Substitutions in an antibody Fv against a thiamine-binding protein domain-containing protein

The target was a thiamine-binding protein domain-containing protein from the PVC group.

Target sequence: MIIQAEVSFYPLRTEAVGIEVNRFLTSLRQSGLQVQTGSMSSRITGELAEVFAALTDAFSEVAVHSEGVLVVKASNACPPAGD

Starting heavy chain (HC) and light chain (LC), each numbered sequentially: VH: QVQLVQSGAEVKKPGSSVKVSCKASGGDFTSYNLGWVRQAPGQGLEWVGSVNPFTGRPNYARKFQGRVTITADKSSNIAYMELTSLRFEDTAVYYCARYEKIINEEEQLYYQGPLDVWGQGTTVTVSS VL: QSALTQPPSASGSPGQSVTISCTGTYNDIGQNNYVSWYQQHAGKVPKLMIFEVSKRPSGVPDRFSGSKSGNTASLTVSGLQAEDEADYYCSSRISSGRKYVFGGGTKLTVL

Folding the sequences together gives this model.
């Protein structure tokens, strides 16, 4: 089942906000799934289990260094546009 | 430039296991995914699976699920493919190959591209 | 098993054009999946010729071109040369990029 997820990561109690957000995004971008980065959030597209595996990995990468909040809005209703 | 060098040929008996290595040089080992593709004698290319060296997470073709394990050791820049319960039909050349990472900076879009760099292949022969 | 169907062979004379088809399902090709094409000479490793349906890597001649319509991708080799004699495989990225499938391959003969 192909889904799309809008995701945002908010580091907490750190002065290195940009570094931690970039660490999260770097993990997502290396997942092999389609990732589109926006100013307020990122959009990831893929199989349901693979999307959440990529989010698990990305959160795990930052959790070693900081506390944070991950917000996920997931949908199976809007397939990607055509060619 | 990324180069992929694979371990030497293997001769194995049915029911045994084989572990093929793929050493990467000339790039950042954790910045791209690695795939495994096999080719039986006189046959076409068949995707076996892949690994993300950054996270260690594998992905397997359904046909090989339960018999294949694909790993990456980022300290040595070596990826491995282990295939167990070998059968005669597992006789093939096994390739490792790099997935290109596609970046569209205008759209800030990132995705996994094609297999652009290939290892030399490792012949695995299963015979009694 | 191959999820993508290619003709087992194709042929043409030097200077002619040949088109090789690659047909799958909606989920394999038609669902906006990117298609790639690989060339393999006998005894050699595969070489990427086309990616993202129609793009050529640096160093691949522009006489190699690709297209897609519905569930069918096509590789066209124009101005055939003897060196184009090889096996050609299509592949598709499925499950939004995490899984790959190959076609059965097409043996191209230059007459």

Nothing here was measured: the structures were computed, and every effect on binding was judged from a model's assessment of the interface.

The first mutant was HC K101H, in CDR-H3, where the lysine only grazed target R29 and Q30. It was a far poorer predicted binder than the starting design. The model could not place it reliably on the target, and the lysine's faint contacts did not explain so large a loss.

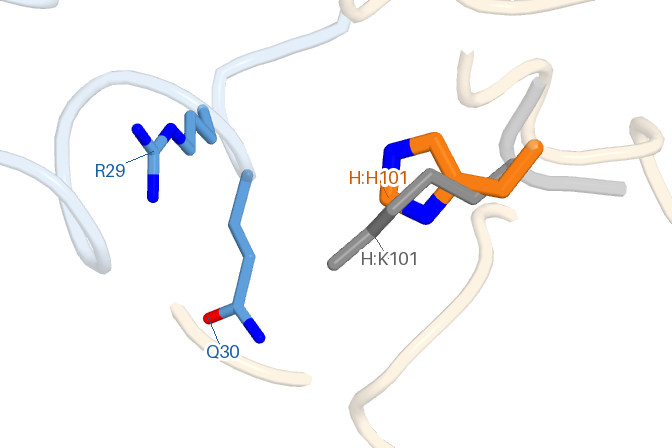
HC K101H is shown near target R29 and Q30, with the old side chain gray, the new one orange and the target's residues blue. The close-ups each come from a single predicted structure, whose polar contacts are dashed; only those that persist from model to model count as bonds in the text.

The next mutant combined HC F54L with LC G97T/R98H. HC F54, in CDR-H2, lay against target S27, Q30 and E61. In CDR-L3, G97 brushed target G32, while R98 hydrogen-bonded to the backbone of target S31, rested on G32 and L33, and formed a salt bridge with E50. Predicted binding was sharply reduced. No dependable complex emerged, and the loss could not be assigned to any one substitution.

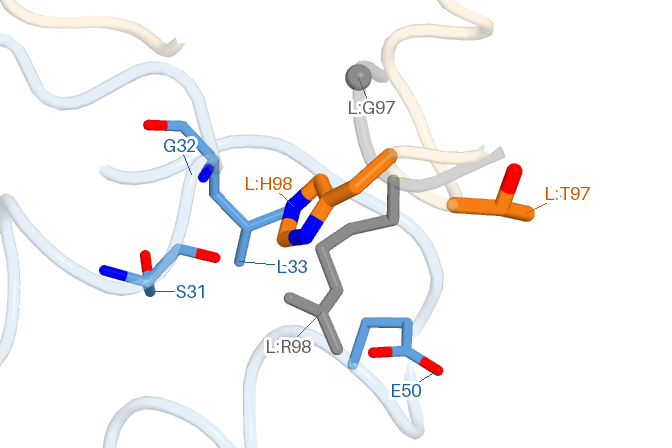
LC R98H and G97T are shown with target S31, G32, L33 and E50.

HC K101Q returned to the lysine beside target R29 and Q30. This substitution was expected to hurt badly, and it left no trustworthy pose. Glutamine, like histidine, is shorter than lysine and lacks its full positive charge, so reach or charge may have mattered, perhaps to the shape of CDR-H3.

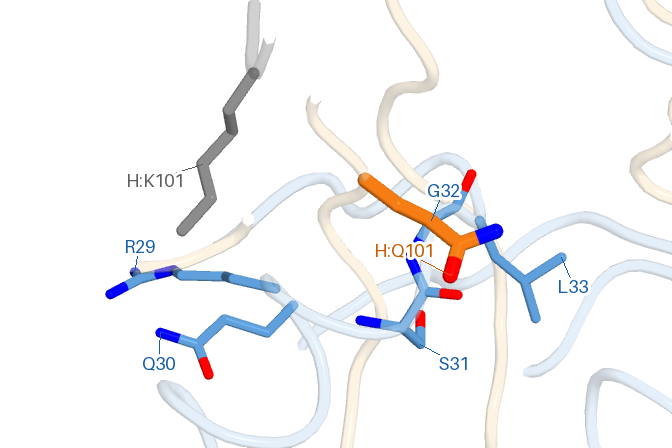
HC K101Q is laid onto the earlier design's pose, beside target R29, Q30, S31, G32 and L33.

Further along CDR-H3, HC Y110Q replaced a tyrosine that leaned on target R29 and shared a backbone hydrogen bond with V35, in a target strand. Predicted binding was essentially unchanged, so the starting design was kept. Glutamine preserved both interactions, suggesting that the aromatic ring was dispensable. Elsewhere, HC F54 and R57 gained packing against target T26 and D57, respectively, and HC Q112 gained a backbone hydrogen bond with target G32, all without evident benefit.

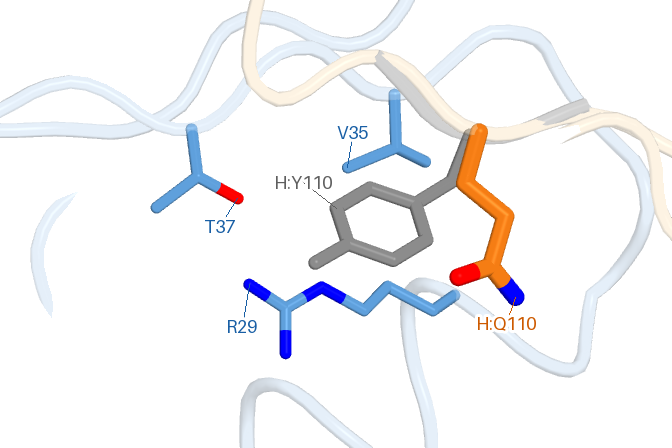
HC Y110Q is shown with target R29, V35 and T37.

Then came HC F54L/K101R/L109K. The phenylalanine had contacted target S27, Q30 and E61, the lysine had skimmed R29 and Q30, and the leucine, in CDR-H3, had lain across Q34 and Q36. The mutant was expected to be a much weaker binder, and its position on the target was uncertain. Keeping a positive charge at HC position 101 was not enough in this combination, although either of the other substitutions could have caused the loss.

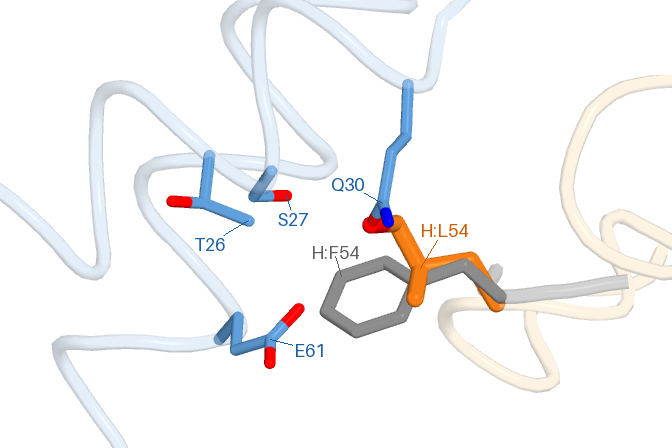
HC F54L is shown with target T26, S27, Q30 and E61.

HC E107I changed a CDR-H3 glutamate whose backbone hydrogen-bonded to target Q36. Predicted binding stayed about the same, and the substitution was not carried forward. The bond survived, and LC R98 added a backbone hydrogen bond to target E50. A contact made through the main chain plausibly had little need of the acidic side chain.

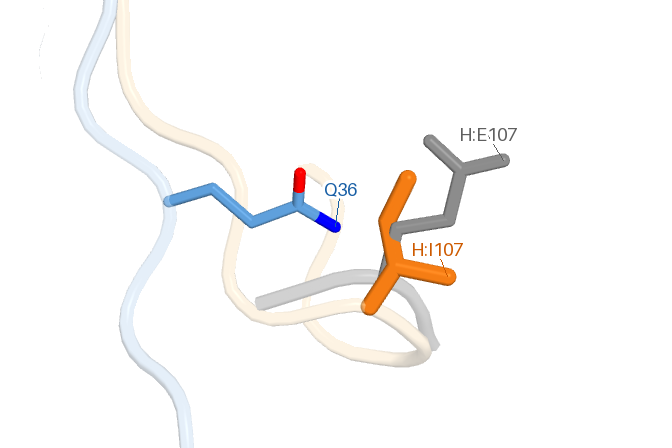
HC E107I is shown with target Q36.

HC E107L put leucine in place of the same glutamate, with its backbone bond to target Q36. It was expected neither to help nor to hurt, and the starting design remained the best so far. The contacts matched those seen with isoleucine, including the added bond from LC R98 to target E50. Apparently the position tolerated an uncharged, aliphatic side chain with either kind of branching.

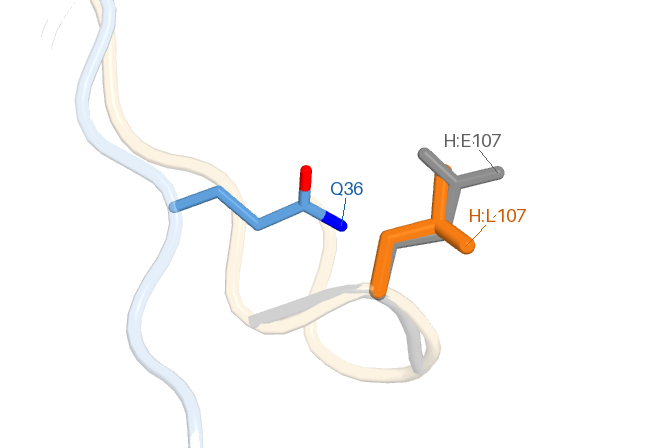
HC E107L is shown with target Q36.

HC Y110G removed the side chain of the tyrosine that met target R29 and paired with the backbone of V35. This was predicted to impair binding severely, and the model settled on no convincing arrangement. Since glutamine had been tolerated, the position probably needed some side chain to cover target R29. Glycine's flexibility may also have loosened the backbone pairing.

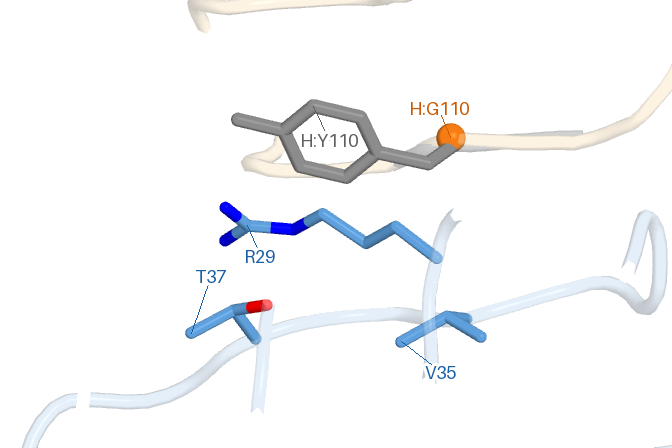
HC Y110G is shown with target R29, V35 and T37.

Another mutant joined HC F54L to LC Q31Y/G97T. HC F54 had touched target S27, Q30 and E61; LC Q31, in CDR-L1, had no consistent contact; and LC G97 had only brushed target G32. This was a better predicted binder, and it became the best design so far.

HC L54 kept target S27 and Q30 but lost E61, while HC R57 gained packing against D57. LC Y31 reached target I2, and LC T97 lightly touched E47 and E50. Its neighbor LC S96 now met target I2 and made a backbone hydrogen bond with E47. A broader LC footprint on the target's strands may explain the gain, though no substitution could be credited alone.

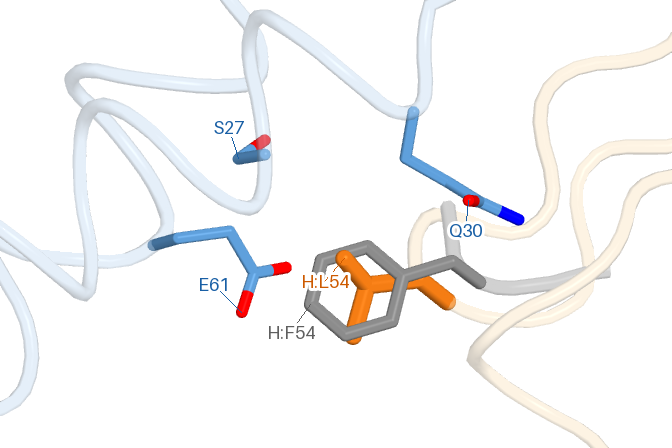
HC F54L is shown with target S27, Q30 and E61.

On that background came LC N32S/T97I/R98L. LC N32 had rested on target G82 and hydrogen-bonded to its backbone, and LC T97 had grazed E47 and E50. LC R98 had engaged target S31, G32 and L33 and paired its charge with E50. Predicted binding was greatly reduced, with no reliable pose to inspect. Leucine cannot offer target E50 a polar partner, which was one possible cause, but the other substitutions may have contributed.

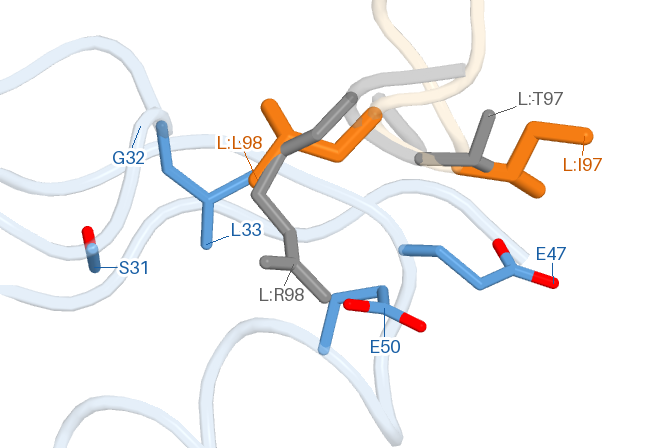
LC R98L and T97I are laid onto the earlier design's pose, beside target S31, G32, L33, E47 and E50.

HC P53T altered a CDR-H2 proline that scarcely reached Q30, in a target helix. Predicted binding was improved, and the substitution was carried forward. The threonine hydrogen-bonded to target Q30, and HC N33 gained packing against that residue, while HC Y32 lost its backbone bond to it. Unlike proline, threonine has a hydroxyl that can pair with a glutamine amide, which likely suited this polar spot.

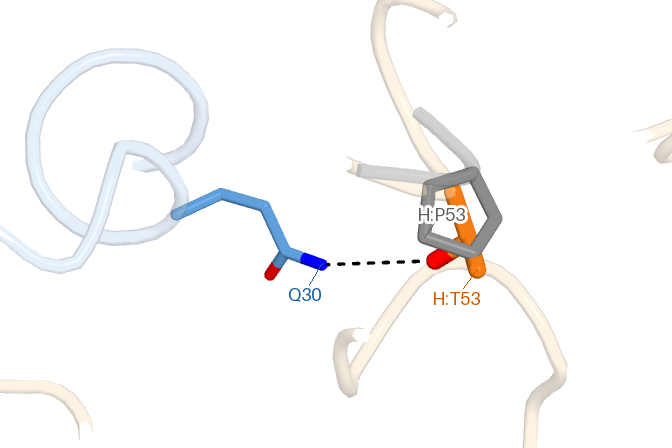
HC P53T is shown with target Q30.

In the same loop, HC R57A shortened an arginine that lay against target A53 and D57 and formed a salt bridge with D57. The result was a much poorer predicted binder than the best design so far. Alanine retained only a glancing contact with target D57. The arginine's length and charge had probably anchored CDR-H2 to this helix.

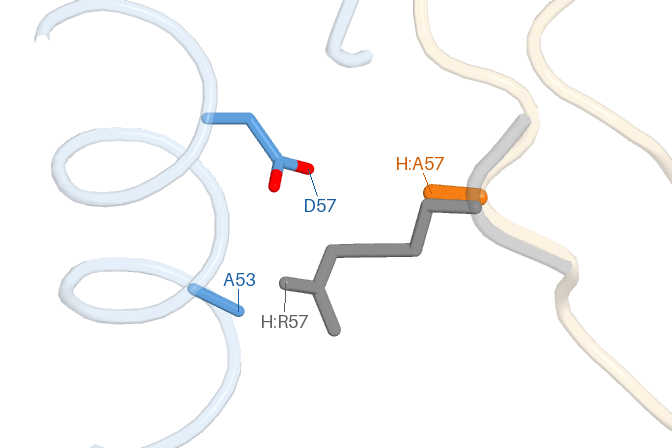
HC R57A is shown with target A53 and D57.

LC R98H was then tried alone, replacing the arginine that bonded to the backbone of target S31, covered G32 and L33, and made the salt bridge with E50. It was predicted to improve binding, giving a new best design so far. Histidine kept the contacts with target S31, G32 and L33 and met E50 through a hydrogen bond, while HC Q112 lost a backbone bond with G32. A compact polar partner for E50 seemed sufficient, although the contacts did not make clear why it was preferred.

Notice that this design contained all of HC F54L and LC G97T/R98H, the combination that had fared so badly earlier. The difference was the presence of LC Q31Y and HC P53T, so the same substitutions had a different predicted effect in a different background.

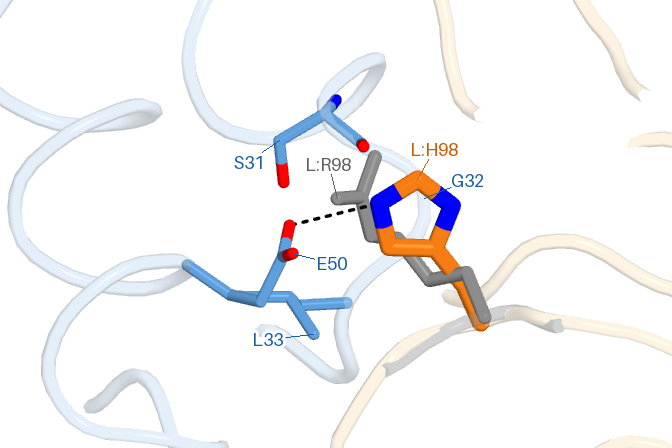
LC R98H is shown with target S31, G32, L33 and E50.

HC T30N/N52I/K101A changed residues from each heavy-chain loop around target Q30. HC T30 had bonded to it through its own backbone, HC N52 had bonded to the glutamine's backbone, and HC K101 had just brushed it. Together these were expected to hurt greatly, and the mutant could not be placed with confidence. Isoleucine lacks asparagine's hydrogen-bonding amide, and replacing the lysine had been costly before, but their effects could not be separated here.

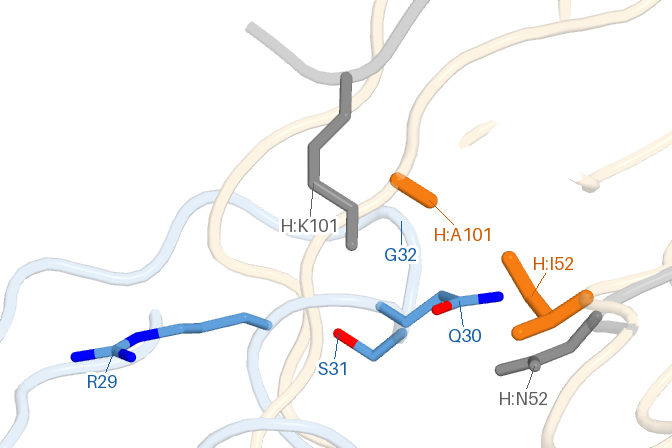
HC N52I and K101A are laid onto the earlier design's pose, beside target R29, Q30, S31 and G32.

HC E107R reversed the charge of the glutamate whose backbone bonded to target Q36. This mutant was expected to be a far weaker binder than the best design so far. Yet it kept that bond and added another to the backbone of target D83, so the contacts did not account for the result. Because isoleucine and leucine had been tolerated in the starting design, arginine's positive charge or length was a likelier cause than the loss of the acid.

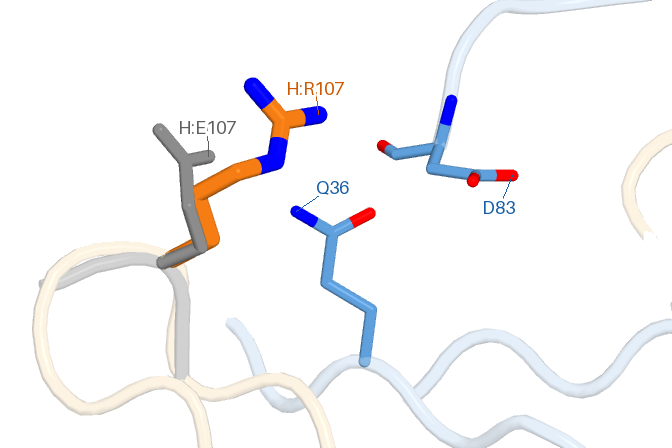
HC E107R is shown with target Q36 and D83.

The best design overall carried HC P53T/F54L and LC Q31Y/G97T/R98H. It was a far better predicted binder than the starting design, and its interface was modelled with confidence.

Final sequence: VH: QVQLVQSGAEVKKPGSSVKVSCKASGGDFTSYNLGWVRQAPGQGLEWVGSVNTLTGRPNYARKFQGRVTITADKSSNIAYMELTSLRFEDTAVYYCARYEKIINEEEQLYYQGPLDVWGQGTTVTVSS VL: QSALTQPPSASGSPGQSVTISCTGTYNDIGYNNYVSWYQQHAGKVPKLMIFEVSKRPSGVPDRFSGSKSGNTASLTVSGLQAEDEADYYCSSRISSTHKYVFGGGTKLTVL

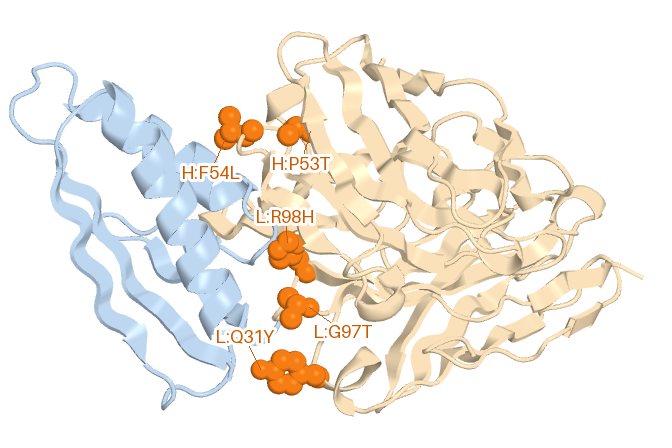
The whole final complex is shown with the target pale blue, the binder pale orange and the side chains that differ from the start as orange spheres.

So what did this target want from a binder? The predictions favored polar partners around target Q30, supplied by HC T30, N33, N52 and T53, with threonine preferred to proline at position 53. They also favored a long, positive side chain at HC position 57, facing target D57. Along target Q34 to T37, HC residues 107 to 111 provided backbone hydrogen bonds and packing. There, position 110 accepted tyrosine or glutamine against target R29, and position 107 accepted glutamate, isoleucine or leucine.

On the light chain, the predictions favored a side chain at position 98 that could cover target G32 and L33 while hydrogen-bonding to S31 and E50, with histidine preferred in the final background. LC Y31 against target I2 and P80, LC T97 against E47, and HC L54 against T26 and S27 were favored as a group. The substitutions to avoid were alanine at HC position 57, glycine at 110, arginine at 107 and replacement of HC K101: although that lysine hardly touched the target, every mutant without it was a far poorer predicted binder.